The target is a bacterial peptidase S24/S26A/S26B/S26C domain-containing protein.

Target sequence: MPQKKIIPIIPHNEGPEIADETTACSSAEPYALMVLGDSMLPEFEEGEIIIIEPEGLAHNGSYVVAWHKDEYIFRQLVQHSDRWYLKPLNDLYPTDEVPGLEVVKGVITQKKKPGKRSSMKSY

Starting minibinder sequence: HLSVEEVVAVFRSLRRRLREMGLNVDPLLFRYGLFEGGMSREEFMRLFEREERERMERIARRHGLSEEQRRELERIYEDLFRRMRRLAQ

All structures and binding outcomes described here are computed predictions, not measurements.

The first variant, R15P + E51D, is predicted to destabilize the complex greatly. In the starting design, Arg15 in the binder's first helix rests against target Gly37, while Glu51 in the third helix makes no lasting contact. The variant has no reliable bound structure. Proline lacks a backbone NH and disrupts helices, making it the likelier cause, though the swaps are not separated. The starting design remains the running best.

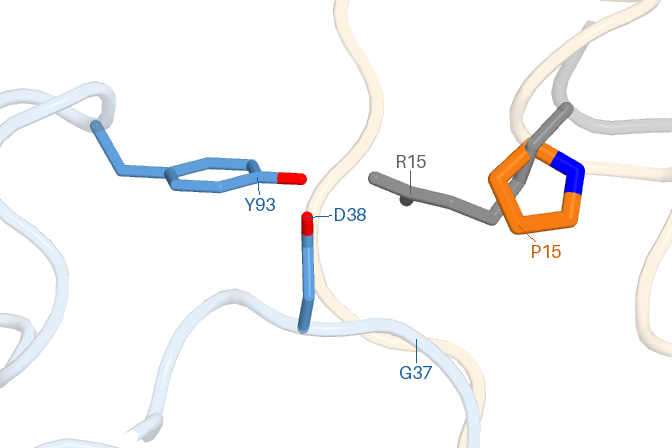
R15P near target Gly37, Asp38 and Tyr93, with the old side chain in gray, the new one in orange and target residues in blue. These views use one predicted model apiece and draw its polar contacts as dashes; the text goes by what most predictions agree on, which may be fewer bonds.

V7T + F11L is also predicted to be strongly destabilizing, and is dropped. Both positions lie in the binder's first helix, where Val7 grazes target Met34 and Phe11 leans on target Leu36. The swaps make one side chain more polar and the other smaller, which may weaken this hydrophobic patch, but the new placement is too uncertain to inspect.

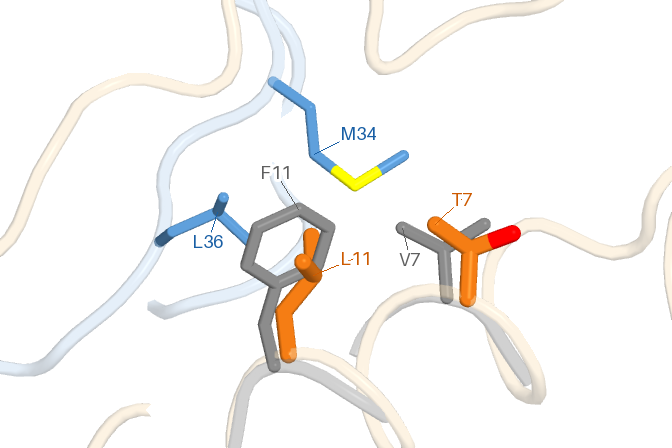
V7T + F11L laid onto the earlier design's pose, with target Met34 and Leu36.

With V4T + Y32F, predicted stability is essentially unchanged. In the binder's first helix, Thr4 keeps valine's contacts with target Met34 and Pro114 but loses Gly47. In the second helix, Tyr32 lies against target Leu33, Met34 and Ile49, whereas Phe32 only brushes the first two. The binder moves, and its Asp26 loses a hydrogen bond to target Ser39. These losses seem affordable, but neither swap is kept.

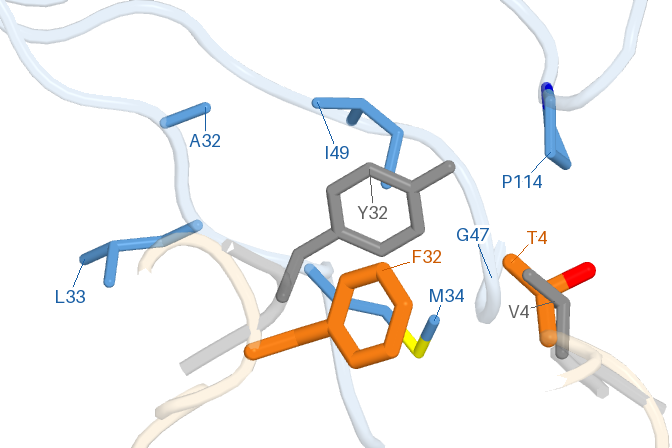
V4T + Y32F with target Ala32, Leu33, Met34, Gly47, Ile49 and Pro114.

R31E + R58Y is predicted to destabilize the complex. Position 31, in the loop after the binder's first helix, trades contact with target Ile9 for a backbone hydrogen bond to Ala32. In the third helix, Arg58 forms a salt bridge with target Glu71 and a hydrogen bond to the backbone of Asp70; tyrosine merely touches Asp70. The binder resettles, gaining some loop contacts while its Tyr32 leaves target Met34 and Ile49. Removing a positive charge beside acidic residues may contribute to the loss. The pair is discarded.

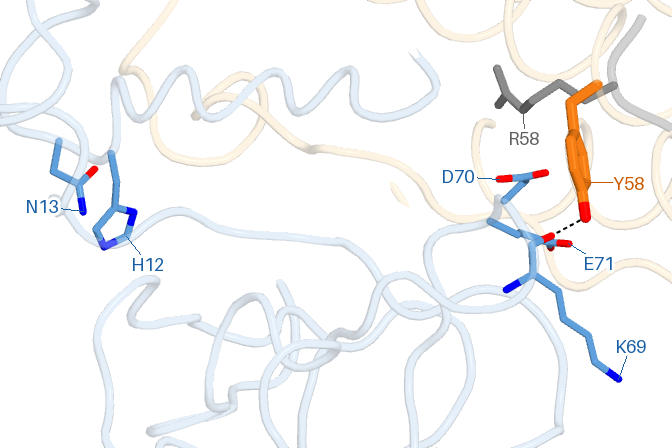
R58Y with target Lys69, Asp70 and Glu71.

The single swap P27G is predicted to stabilize the complex. Pro27 in the binder's loop sits against target Ile73 and Phe74, and glycine only skims that area. However, the binder shifts, and its Leu28 gains a backbone hydrogen bond with target Leu36. Glycine allows backbone angles that proline forbids, so it probably lets the loop fit the target more closely. This variant becomes the running best.

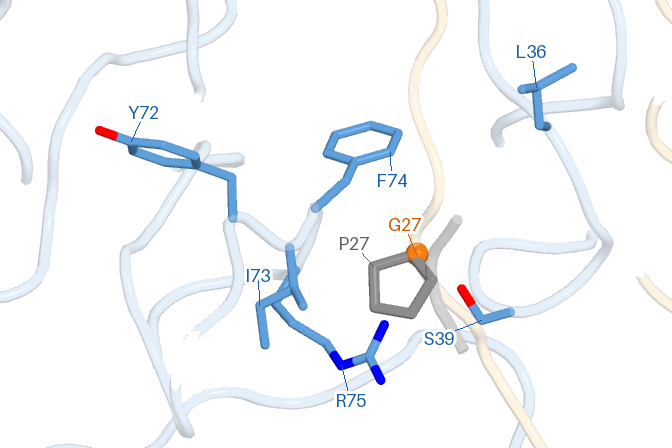
P27G with target Leu36, Ser39, Ile73, Phe74 and Arg75.

V10A + R31P brings a further predicted stabilization. Position 10 in the binder's first helix has no steady contact before or after. Arg31, by now lying against target Pro8 and Leu33, gives way to a proline that lightly touches Ile9, Ile10, Ala32 and Leu33. The binder adjusts, and its Gly27 gains a backbone hydrogen bond with target Phe74. Proline may hold this end of the loop in a useful shape, although its effect is not isolated. Both swaps join the running best.

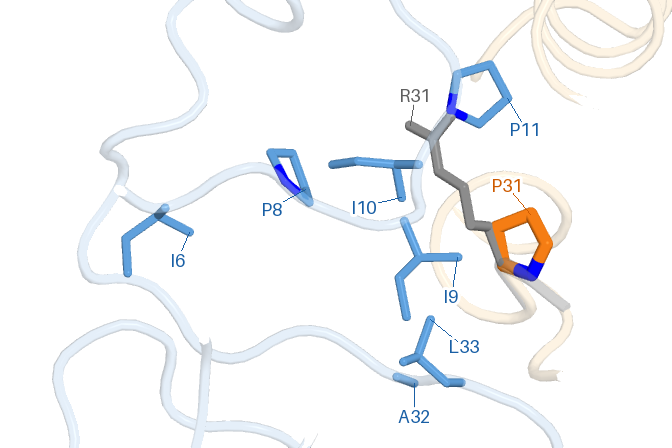
R31P with target Pro8, Ile9, Ile10, Ala32 and Leu33.

A large predicted destabilization follows F30I + R46E, which is set aside. In the binder's loop, Ile30 retains phenylalanine's backbone hydrogen bond with target Met34 and its contacts with Met34 and Leu36. Position 46 in the third helix stays out of contact. Binder Gly27 does lose its bond to target Phe74, perhaps because a side chain branched next to the backbone alters the loop, but the contacts hardly explain so large an effect.

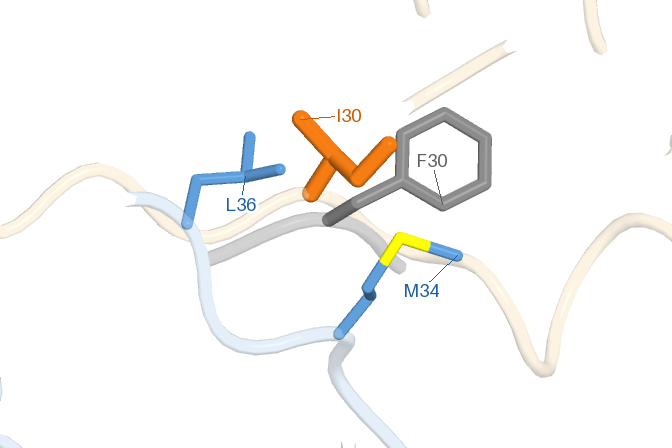
F30I with target Met34 and Leu36.

D26P + L47E is predicted to make the complex less stable. In the binder's loop, Pro26 still touches target Tyr93 but cannot replace aspartate's salt bridge with Arg75. In the third helix, Glu47 gives up leucine's contact with target Pro11. As the binder moves, backbone hydrogen bonds from its Gly27 to target Phe74 and its Tyr32 to target Ala32 disappear. Either swap could be responsible, and neither is retained.

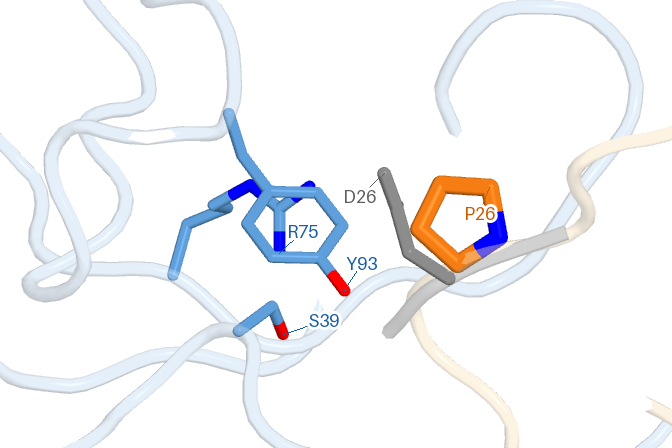
D26P with target Ser39, Arg75 and Tyr93.

For F30I + P31W, the prediction is a severe destabilization. Binder Ile30 again keeps its contacts with target Met34 and Leu36, and the bulky Trp31 reaches target Pro8 and Ile9. Yet the binder is displaced, losing backbone hydrogen bonds from its Gly27 to target Phe74 and its Gly33 to target Ala32. Extra side-chain contact apparently does not compensate. Isoleucine is common to this variant and F30I + R46E, which casts suspicion on it without proving its role. The running best stands.

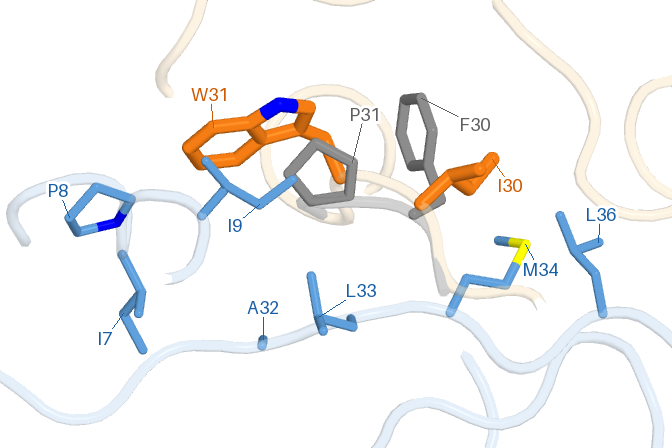
F30I + P31W with target Pro8, Ile9, Ala32, Met34 and Leu36.

On its own, F11L is predicted to destabilize the complex sharply and is rejected. Leucine still meets target Leu36, but farther along the binder's first helix, Val4 loses target Gly47 and Val7 loses target Met34. The branched leucine may seat the helix differently from a flat ring. This swap could also account for the earlier V7T + F11L result.

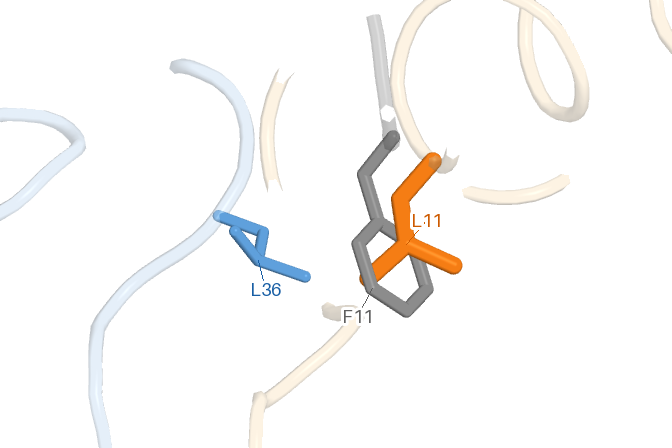
F11L with target Leu36.

L29M + E43N makes little difference to predicted stability. Leu29 in the binder's loop nestles against target Leu33, Val65 and Phe74, and methionine keeps these while reaching Tyr72 and Ile73. Position 43 in the third helix remains away from the target. This largely hydrophobic site seems to accept either side chain, and touching more residues brings no evident benefit. The running best is unchanged.

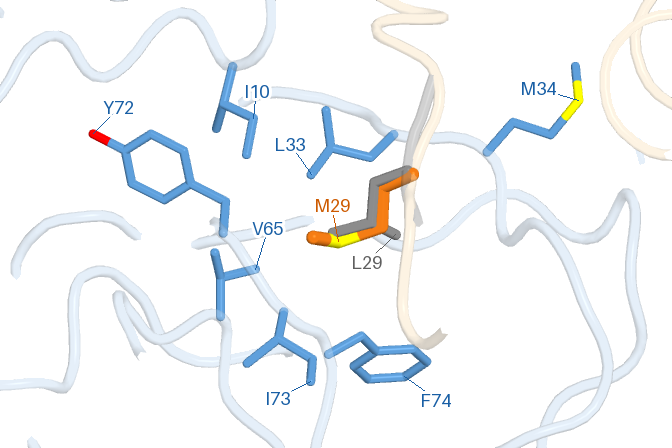
L29M with target Leu33, Val65, Tyr72, Ile73 and Phe74.

Y32V likewise leaves predicted stability about where it was. Valine in the binder's second helix touches target Ala32, Leu33, Met34 and Ile49, just as tyrosine does, although the backbone hydrogen bond with Ala32 is lost. A smaller nonpolar side chain appears sufficient here, but Tyr32 stays.

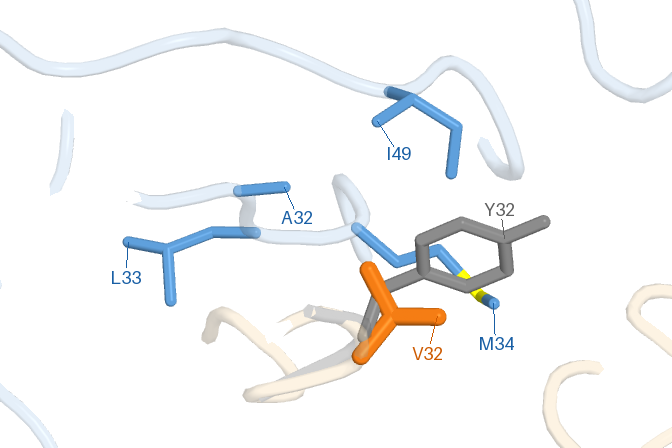
Y32V with target Ala32, Leu33, Met34 and Ile49.

L28N + F44G is predicted to stabilize the complex. In the binder's loop, Asn28 keeps the backbone hydrogen bond with target Leu36. It exchanges leucine's side-chain contact there for contact with Phe74 and hydrogen bonds to Ser39 and the Phe74 backbone. Position 44 in the third helix has no stable contact either way.

The binder shifts, bringing its Leu29 against target Ile73 and its Arg58 against target Trp67, while its Asp26 lets go of target Arg75 and Tyr93. An amide can both donate and accept hydrogen bonds, which plausibly suits this polar spot. Both swaps are carried into the new running best.

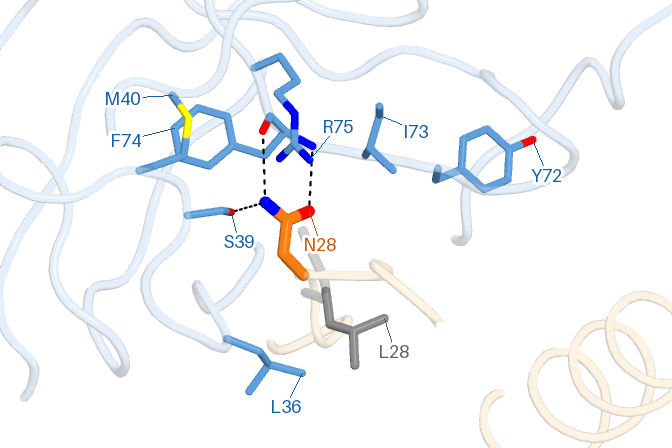
L28N with target Leu36, Ser39, Phe74 and Arg75.

The pair F30M + R50E is predicted to be destabilizing and is not adopted. Binder Met30 preserves the backbone bond with target Met34 and the contacts with Met34 and Leu36, while Glu50 in the third helix just reaches target Lys4. The binder moves, and its Arg58 even regains a salt bridge with target Glu71. The contacts do not explain the loss, though a rigid ring may fit position 30 better than either methionine or isoleucine.

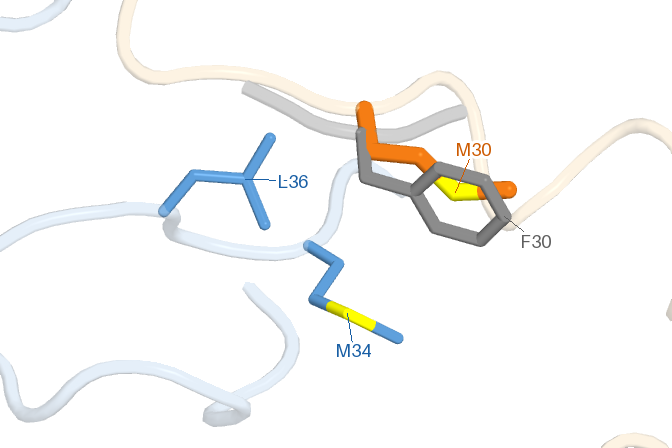
F30M with target Met34 and Leu36.

F11V + N28Q is predicted to destabilize the complex substantially. Binder Val11 still touches target Leu36, but Gln28 loses asparagine's hydrogen bonds to target Leu36, Ser39 and Phe74. The binder shifts, and its Arg58 also loses the bond to the backbone of target Asp70. Glutamine carries the same amide on a longer chain, which may overshoot its partners. Valine could share the blame, and both swaps are dropped.

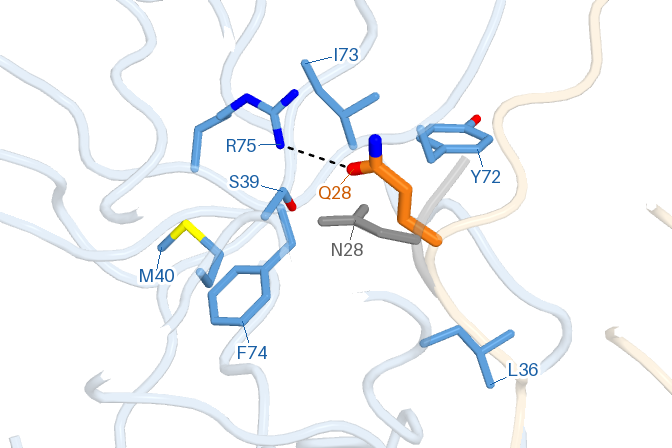
N28Q with target Leu36, Ser39 and Phe74.

The reversal N28L is predicted to destabilize the complex. Binder Leu28 keeps the backbone bond with target Leu36 but cannot make asparagine's hydrogen bonds to Ser39 and Phe74. The renewed contacts of binder Asp26 with target Arg75 and Tyr93 evidently do not make up for this. Because binder Gly44 is still present, this variant isolates a benefit from Asn28, which is kept.

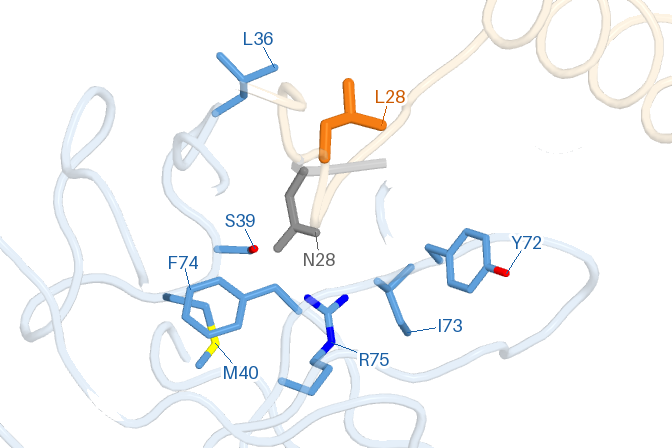
N28L with target Leu36, Ser39, Phe74 and Arg75.

F11E + D26N has almost no effect on predicted stability. Binder Glu11 still contacts target Leu36, presumably through its methylene groups. Binder Asp26 is by now only marginally in contact, and asparagine is similar, grazing target Glu71 and Ile73. Binder Gly27 gains a hydrogen bond to target Glu71, while binder Tyr32 loses its bond to target Ala32. The tolerance of a charge at position 11 is surprising, and offsetting effects are possible. The running best is retained.

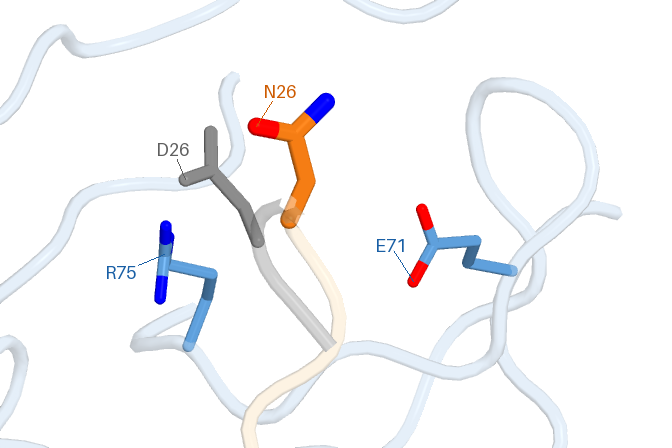
D26N with target Glu71 and Arg75.

With F11M, the complex is predicted to be about as stable as before. Binder Met11 maintains contact with target Leu36, and binder Tyr32 merely loses its close contact with target Ala32. Methionine and glutamate may adapt to this site in a way that leucine and valine, which branch nearer the backbone, cannot. Phe11 remains in the running best.

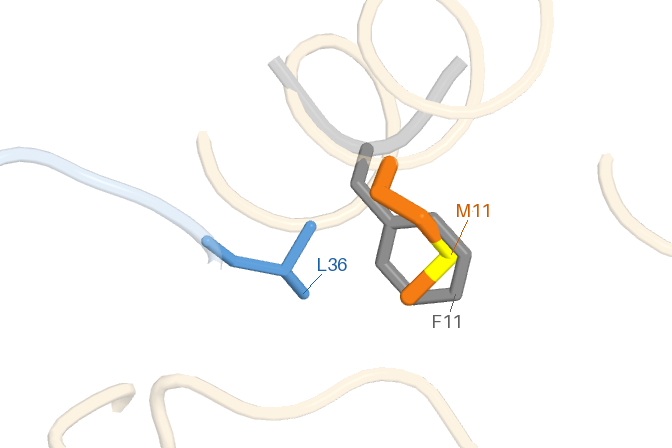
F11M with target Leu36.

L29A + L34S produces a large predicted destabilization. In the binder's loop, Ala29 reaches only target Leu33, abandoning Val65, Ile73 and Phe74. In the second helix, Ser34 loses leucine's faint contacts with target Ile7 and Ile9. The binder shifts, and its Arg58 leaves target Trp67. An underfilled hydrophobic site at position 29 is the likelier explanation, though the serine may contribute. Neither swap is kept.

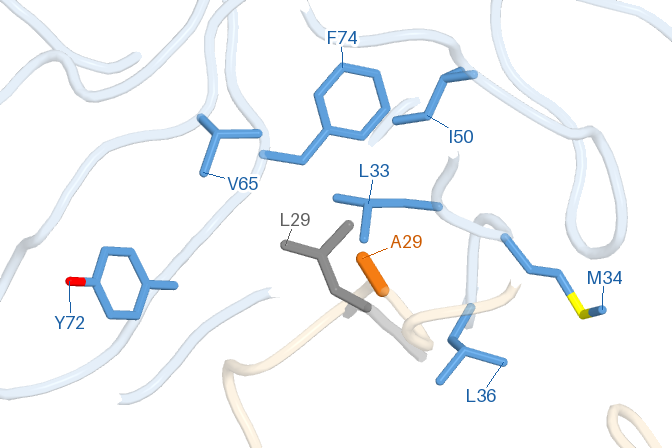
L29A with target Leu33, Val65 and Phe74.

The best design overall is therefore the one reached with L28N + F44G. It carries V10A + P27G + L28N + R31P + F44G and is predicted to form a far more stable complex than the starting design, with a confidently modelled interface.

Final sequence: HLSVEEVVAAFRSLRRRLREMGLNVDGNLFPYGLFEGGMSREEGMRLFEREERERMERIARRHGLSEEQRRELERIYEDLFRRMRRLAQ

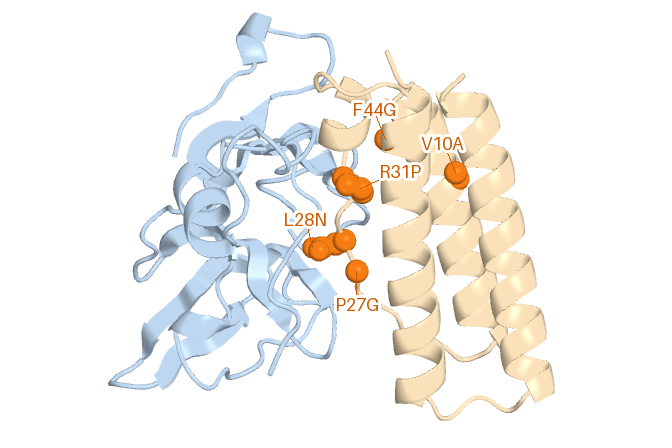
The final complex, with the target in pale blue, the binder in pale orange and side chains that differ from the start as orange spheres.

For this target, the predictions favor a binder whose loop and the start of its second helix form backbone hydrogen bonds along the target's Ala32 to Leu36 stretch, through binder positions 28, 30, 32 and 33. Position 27 favors glycine over proline. Position 28 favors asparagine, whose short amide reaches target Ser39 and the Phe74 backbone. Position 29 suits a sizeable hydrophobic side chain, leucine or methionine, against target Leu33, Val65 and Phe74. Phenylalanine is the best-supported choice at 30, over target Met34 and Leu36, and proline works at 31. Position 32 accepts tyrosine, phenylalanine or valine.

Around this core, the model places binder Val4 and Val7 against target Met34 and binder Phe11 against target Leu36, with methionine an acceptable substitute at 11. Binder Arg12, Arg55, Arg58 and Arg62 face the target's acidic Glu46, Glu71 and Asp70, although none is tested alone.

The predictions argue most directly against leucine at binder positions 11 and 28. On the weaker evidence of paired swaps, they also disfavor valine at 11, proline at 15 or 26, glutamine at 28, alanine at 29, isoleucine or methionine at 30, glutamate or tryptophan at 31, and tyrosine at 58.